Client: My target is the probable transcriptional regulatory protein NarL from Flavobacteriaceae, possibly a single domain of it: MSIQVILLDDEALITDLLSNFLQQDPAIEVKGTYNFGVAFLEAMQEATTLPDLFIIDYRIGDTDGLELLKHLRALDIQTPVILLSSHYNDSLISFIVKTGFAAFLPKNMKPSILIEVIHEVHNKGFYLLPAQFEHLREQMQVKNQPLTTDLKIALTEREVEVLHLIAQQKTGKEIADQLFISLKTVEGHKNSLFLKTGAKNVVGLIVYAVQNKLISLDEISMY

My starting minibinder is: PKEEEKKIMKRRMKKAARDRGEDIDIEDDDVEEIALLFEIMDGDEPADVPEEKIKTAVDLLYPPQ

Structure prediction before any mutation:
């Protein structure tokens, strides 16, 4: 099955070029392209099927990526969003993760990197560049303060097992195989984890696990 | 000037929360991150950011209940 993506960028030349490039990978299907936020949101509100990923430029002429994320979530659309930006700084990653984006990439990156990111986000729910991971790692070390260190929300034994494997960057399929449960059951546990922890994406689950001492930061391997 | 910009952004973020009926304890790290976001992504200093953008950033970090 191909990974279905939708592209949103106010420059039609960019969406055309990126669409043609991405579709050279037979595992990726560009389901649609949009150049205006209003048209994109109207199409998503009326859509009977959703893509596997959104790839959105921060600046869309009539809106921005933050406003689009807010509207998508208000429509109860939980599809992972990869945010692209011409104006980039590694220090923005903390904010980007907290708001619920699955990945944040400089727009001037090599297009082959975007293919890797699409696969990783689809399989793991997130992607962090090495510099972004180091930035978050340093922040967690400095801010190692208890949030809700007593787990007042009861996680089941299965949920804790799934959380550990997520923190080890296992795919949903790998988790299912290792725990001898169905992929659908893994997704159910992931949904329960999101509800109980308040995390908005997989990176948020990993941060939650570290902050609540369910795993050590030194045990997390990104590659 | 960076400290004054942070104070302006914090004040504006608190106003956005009060305008929706809440008195949120805005974290200083969130103020810094949002100010940096708009400076880098939009080229706006804290005083110049449109109110709706501040509201959206606050709503994303501190969702309404």
């Amino acid at each position: 099955m191909s990974i279905q993506v939708i592209l949103l960028d106010d420059e039609a030349l960019i969406t055309d070029l990126l669409s043609n490039f991405l579709q050279q990978d037979p595992a990726i299907e560009v389901k649609g392209t949009y150049n205006f936020g209003v048209a994109f949101l109207e199409a998503m509100q009326e859509a009977t099927t959703l893509p596997d990923l959104f790839i959105i430029d921060y600046r869309i002429g009539d809106t921005d990526g933050l406003e689009l994320l807010k509207h998508l979530r208000a429509l109860d659309i939980q599809t992972p969003v990869i945010l692209l930006s011409s104006h980039y700084n590694d220090s923005l990653i903390s904010f980007i993760v907290k708001t619920g984006f699955a990945a944040f990439l400089p727009k001037n990156m090599k297009p082959s990197i975007l293919i890797e990111v699409i696969h990783e986000v689809h399989n793991k729910g997130f992607y962090l560049l090495p510099a972004q991971f180091e930035h978050l790692r340093e922040q967690m070390q400095v801010k190692n303060q208890p949030l809700t260190t007593d787990l007042k929300i009861a996680l089941t034994e299965r949920e804790v097992e799934v959380l550990h494997l997520i923190a080890q960057q296992k795919t949903g399929k790998e988790i299912a195989d290792q725990l001898f449960i169905s992929l659908k059951t893994v997704e159910g546990h992931k949904n329960s984890l999101f509800l109980k922890t308040g995390a908005k994406n997989v990176v948020g689950l990993i941060v939650y696990a570290v902050q609540n001492k369910l795993i050590s930061l030194d045990e997390i391997s990104m590659y | 000037p960076k400290e004054e910009e942070k104070k302006i952004m914090k004040r504006r973020m608190k106003k956005a929360a009060r305008d929706r009926g809440e008195d949120i304890d805005i974290e200083d790290d969130d103020v810094e991150e949002i100010a940096l976001l708009f400076e880098i992504m939009d080229g706006d200093e804290p005083a110049d950011v449109p109110e709706e953008k501040i509201k959206t950033a606050v709503d994303l970090l501190y969702p309404p209940q």

What is the site like?

Consultant: The binder's second and third helices cover a hydrophobic patch that includes target Y58, L66, L92 and F95. Charged target residues, including R59, D64, K70 and K98, border it. Every structure here, and every gain, loss or tie, is a computed estimate rather than a measurement.

Client: Call the best design so far the baseline; I need something at least as good. Does K to S at position 2, a loop residue without steady target contact, clear that bar?

Consultant: Yes, it is predicted to surpass it, and becomes the baseline. Serine makes no lasting contact either, so the interface doesn't explain the gain.

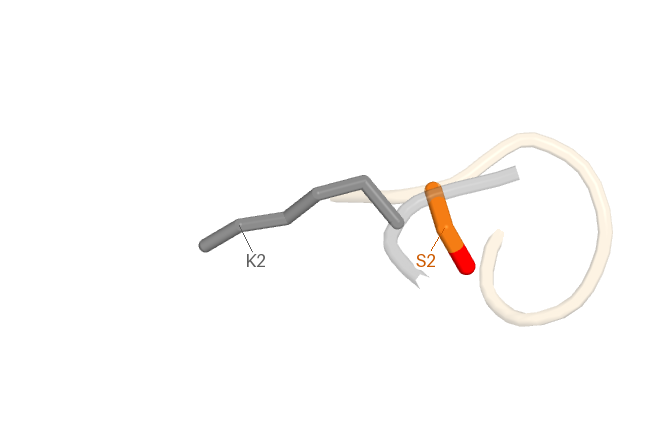
K to S at position 2, with the old side chain gray and the new orange; target residues, otherwise blue, are too distant to draw. In every panel, a dashed line is a polar contact in that particular model; the text follows the consensus of the predictions, so the two can differ.

Client: Binder M41, in helix 2, nestles against target Y58, S85, H87, L92 and F104. Would M to W at position 41 strengthen the grip?

Consultant: No, the predicted grip weakens greatly. Tryptophan reaches target L66 and L83 and adds hydrogen bonds, but binder D42 loses its hold on target Y58. The bulky ring probably disturbs its neighbour's fit.

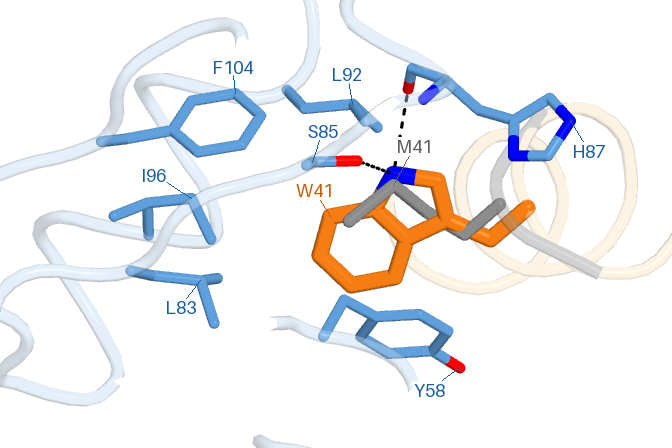
M to W at position 41, among target Y58, S85, H87, L92 and F104.

Client: Any benefit from D to K at position 30, whose aspartate in helix 2 forms a salt bridge with target K98?

Consultant: None. It's a large predicted liability. Lysine puts a positive charge beside K98, likely turning attraction into repulsion, even though binder D29 picks up a bridge there.

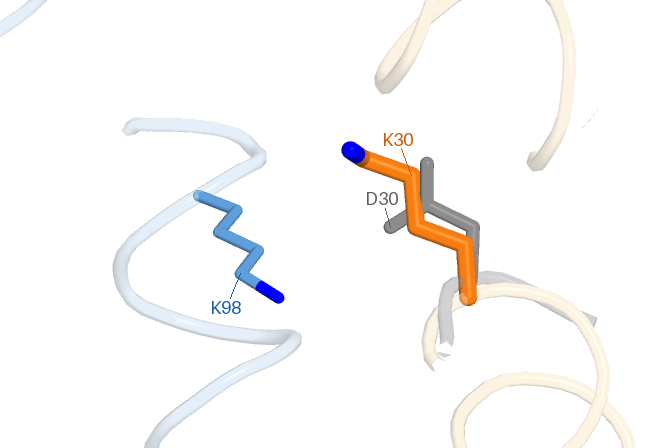
D to K at position 30, beside target K98.

Client: Binder D59, in helix 3, rests against target K70 and pairs with its charge. If the baseline acquires D to K at position 59, which way does binding move?

Consultant: Steeply downward, by prediction. Lysine still touches K70, and binder T56 gains a hydrogen bond to it, but apparently neither makes up for the lost salt bridge.

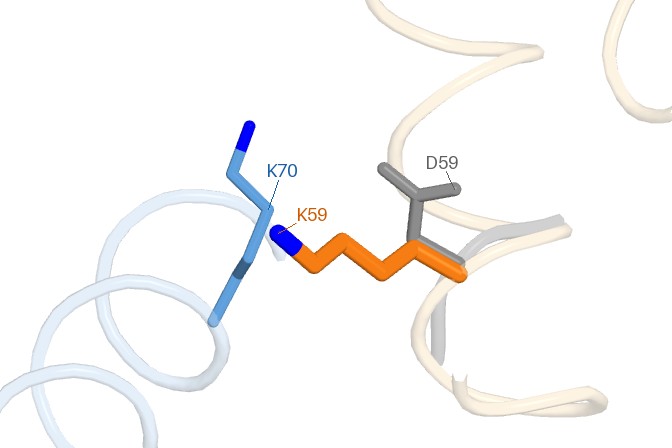
D to K at position 59, beside target K70.

Client: Returning to the aspartate that bridges to target K98, does D to W at position 30 at least match the baseline?

Consultant: No, it is predicted to fall short. Tryptophan lies against target S94, F95 and K98, but the bridge disappears, as do binder E33's links to S94 and K98. Packing seems a poor substitute for those polar contacts.

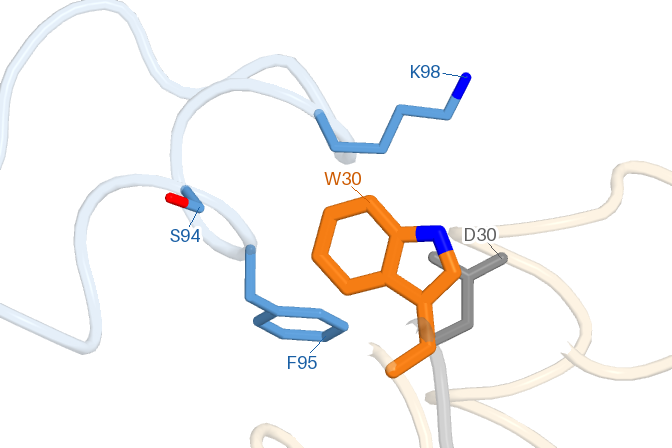
D to W at position 30, with target S94, F95 and K98.

Client: Would M to R at position 41, replacing the methionine among target Y58, L92 and F104, tighten the hold?

Consultant: No, predicted binding is far weaker. This mutant has no reliable placement on the target, plausibly because burying a charge in that largely hydrophobic pocket is costly.

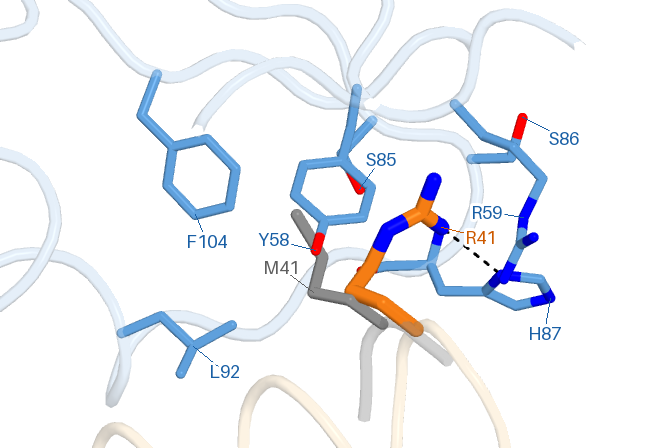
M to R at position 41, with target Y58, R59, H87, L92 and F104.

Client: Binder E33 hydrogen-bonds to target S94 and bridges to K98, while binder K53 only grazes target D64 in this model. Any benefit from E to V at position 33 with K to E at position 53?

Consultant: None; the predicted loss is large. Valine trades the polar links for packing against target L92 and F95, glutamate sits near the negative D64, and binder D42 loses target Y58. Either replacement could be responsible.

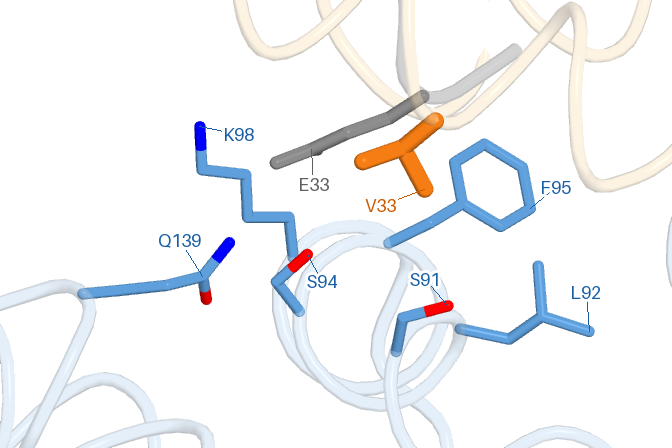
E to V at position 33, with target L92, S94, F95 and K98.

Client: Binder L36, in helix 2, leans on target L92. Where would binding go with L to V at position 36?

Consultant: Downward, the prediction says. Valine only brushes target S91 and L92, so it is probably too short to pack well.

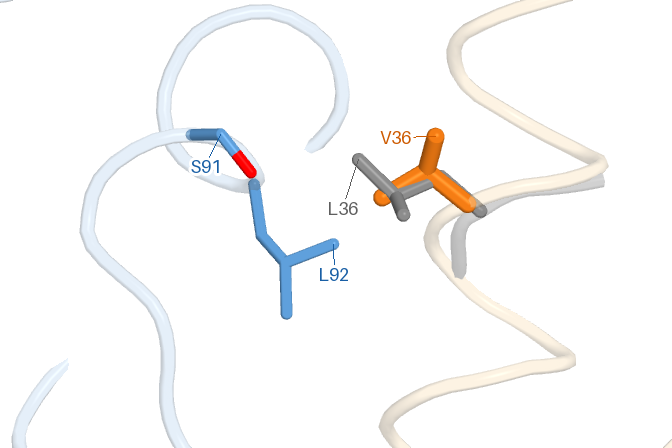
L to V at position 36, near target S91 and L92.

Client: Next door, binder L37 touches target L92 and F95. Does L to F at position 37 clear the bar?

Consultant: Yes, it surpasses it in predicted binding and becomes the baseline. Phenylalanine keeps both contacts and reaches target Y58, L66 and I96, while binder F38 now meets L66 too. The ring likely fills hydrophobic space that leucine leaves open.

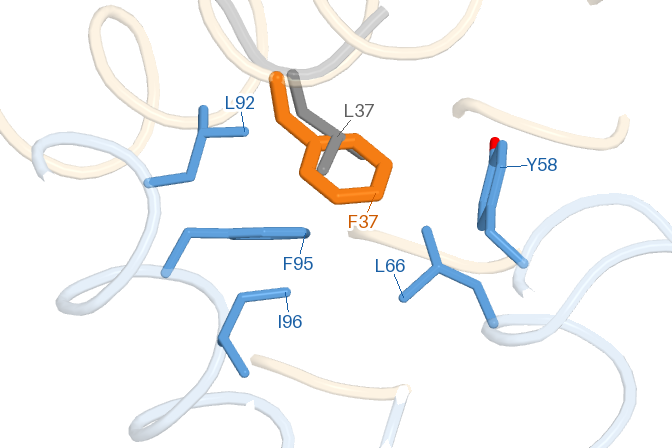
L to F at position 37, among target Y58, L66, L92, F95 and I96.

Client: With both rings on that patch, would F to I at position 37 plus F to M at position 38 strengthen the grip?

Consultant: No, the modelled grip is much weaker, and no dependable bound arrangement emerges. Lost aromatic packing is a plausible cause, though the two effects can't be separated.

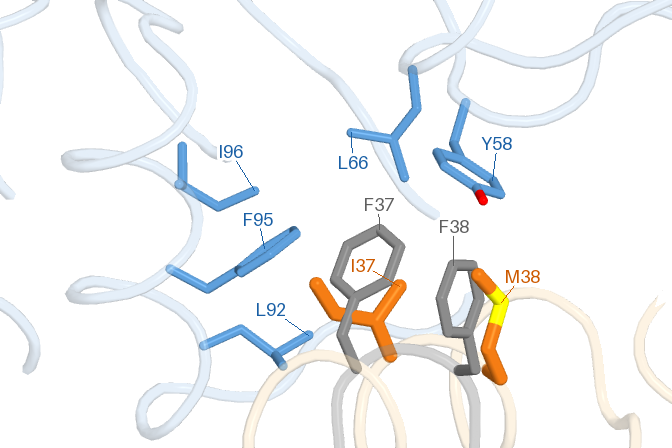
F to I at position 37 and F to M at position 38, with target Y58, L66, L92 and F95.

Client: Any benefit from P to A at position 63, a loop residue just skimming target K200?

Consultant: No predicted benefit, no harm. The alanine's backbone hydrogen-bonds to K200, and binder Q65 also makes contact, but such edge contacts may be worth little. The baseline keeps proline.

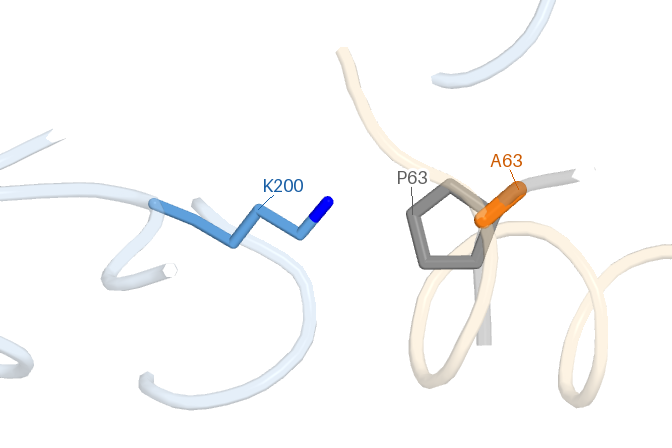
P to A at position 63, near target K200.

Client: In the current baseline, binder K53 in helix 3 bridges to target D64 and lies near the positive R59. Which way does K to R at position 53 move binding?

Consultant: Probably nowhere; the prediction stays flat. Arginine preserves the charge and the bridge, which may explain the tie, although binder F38 loses target L66. Lysine stays.

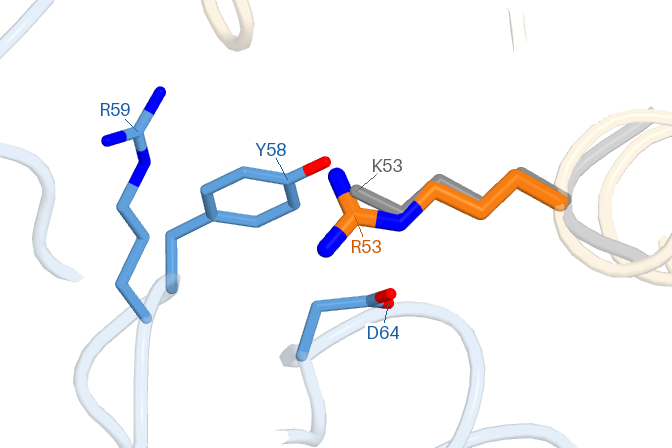
K to R at position 53, with target Y58, R59 and D64.

Client: Binder D29, in helix 2, touches and charge-pairs with target K143. Is D to E at position 29 as good as the baseline?

Consultant: Yes, it is predicted to match it, without displacing it. Glutamate bridges to target K98 instead, apparently an even trade.

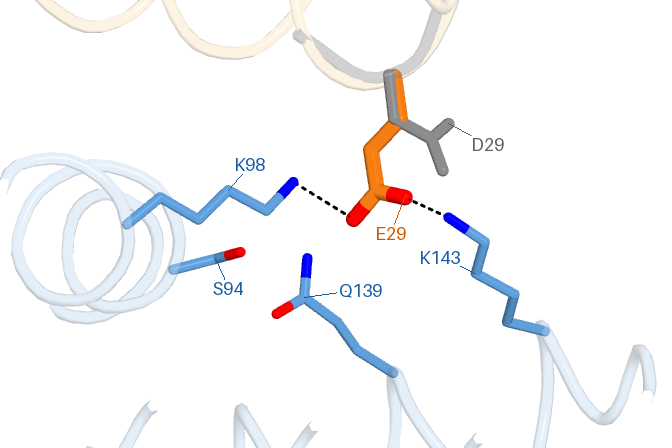
D to E at position 29, with target K98 and K143.

Client: Would E to D at position 33, shortening the link to target S94 and K98, improve the hold?

Consultant: No, predicted binding stays roughly where it is, so glutamate remains. Aspartate keeps both links and touches target F95, while binder F37 loses target I96. The acidic group may matter more than its reach.

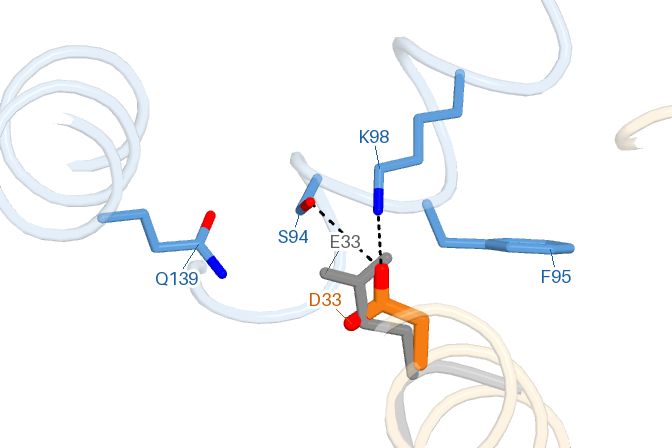
E to D at position 33, with target S94, F95 and K98.

Client: Beside that glutamate, binder I34 rests on target F95. Any benefit from E to Q at position 33 with I to E at position 34?

Consultant: None. It's a severe predicted liability, and the mutant's placement is uncertain. Removing a charge partner for target K98 could hurt, as could putting an acid against F95.

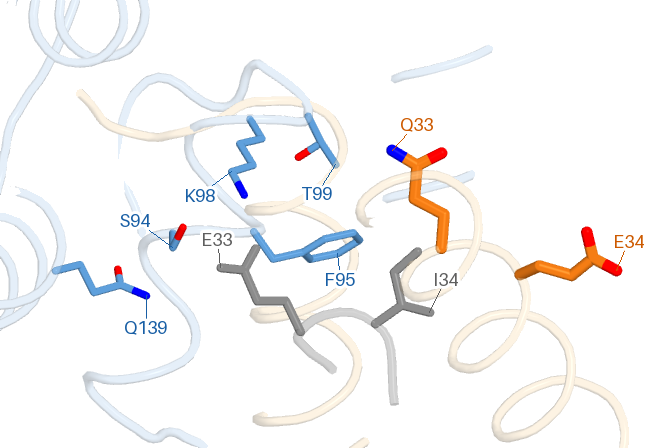
E to Q at position 33 and I to E at position 34, laid onto the earlier design's pose, with target S94, F95 and K98.

Client: Suppose the baseline acquires I to M at position 34, at that F95 contact, and E to G at position 45, a loop residue with no stable target partner. Which way does binding move?

Consultant: Upward, by prediction, and this mutant becomes the baseline. Methionine still lies on target F95, binder E33 joins it there, and glycine makes no steady contact. Packing or loop flexibility might help, but neither replacement can be credited alone.

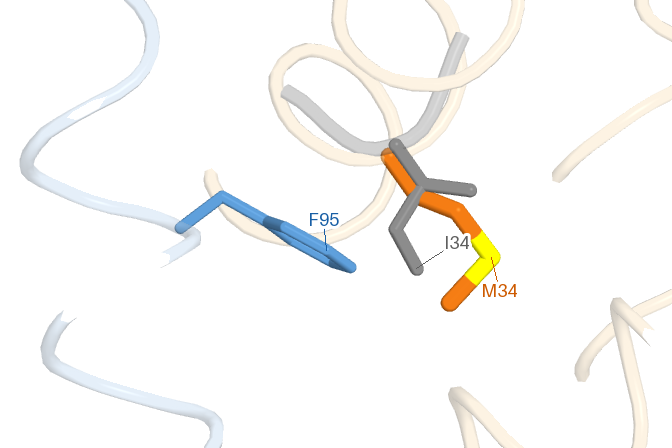
I to M at position 34, beside target F95.

Client: Binder D42 touches and hydrogen-bonds to target Y58 and bridges to R59. Binder L61, in helix 3, sits against target F95, K98 and T99. Does D to S at position 42 with L to Q at position 61 clear the bar?

Consultant: No, it is predicted to fall far short, with no trustworthy bound structure. The pair removes both a charge and a hydrophobic side chain, and either loss could matter.

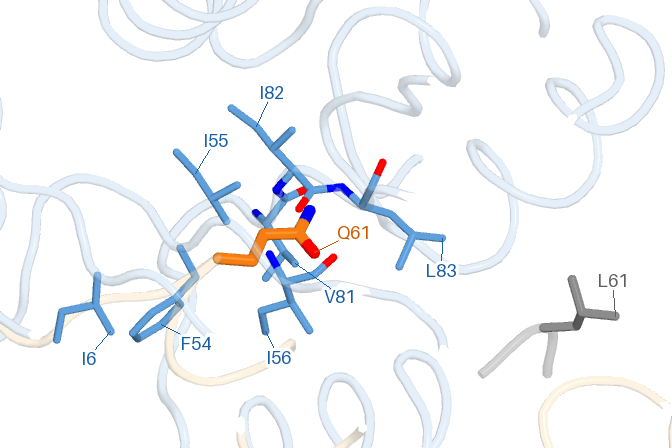
L to Q at position 61, laid onto the earlier design's pose, with target residues including F54, I56, V81 and L83.

Client: Which design comes out best overall?

Consultant: The one carrying K to S at position 2, L to F at position 37, I to M at position 34 and E to G at position 45. It is predicted to bind far better than the start, with a confidently modelled interface: PSEEEKKIMKRRMKKAARDRGEDIDIEDDDVEEMALFFEIMDGDGPADVPEEKIKTAVDLLYPPQ

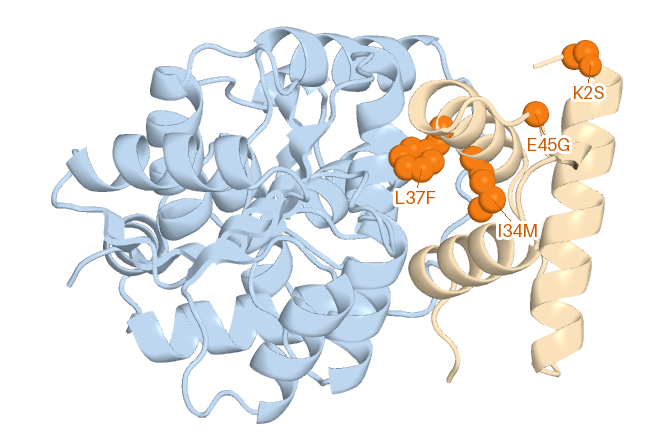
The whole final complex, with the target pale blue, the binder pale orange and side chains that differ from the start as orange spheres.

Client: So what does this target want from a binder?

Consultant: The predictions favor a closely fitted hydrophobic face on helix 2: phenylalanine at 37, leucine's reach at 36 and flexible methionine at 41. Binder M34, F38, I40, L60 and L61 extend the nonpolar contact, though their individual contributions are untested. Around it, they favor acids facing the target's positive residues: binder D30 and either acid at 33 for target K98, binder D59 for target K70, and possibly binder D42 for target R59. Replacements that preserve charge at 29 and 53 appear tolerated. The predictions argue against lysine at 30 or 59, tryptophan at 30, a bulky ring or positive charge at 41, shortening 36, and giving up both rings at 37 and 38.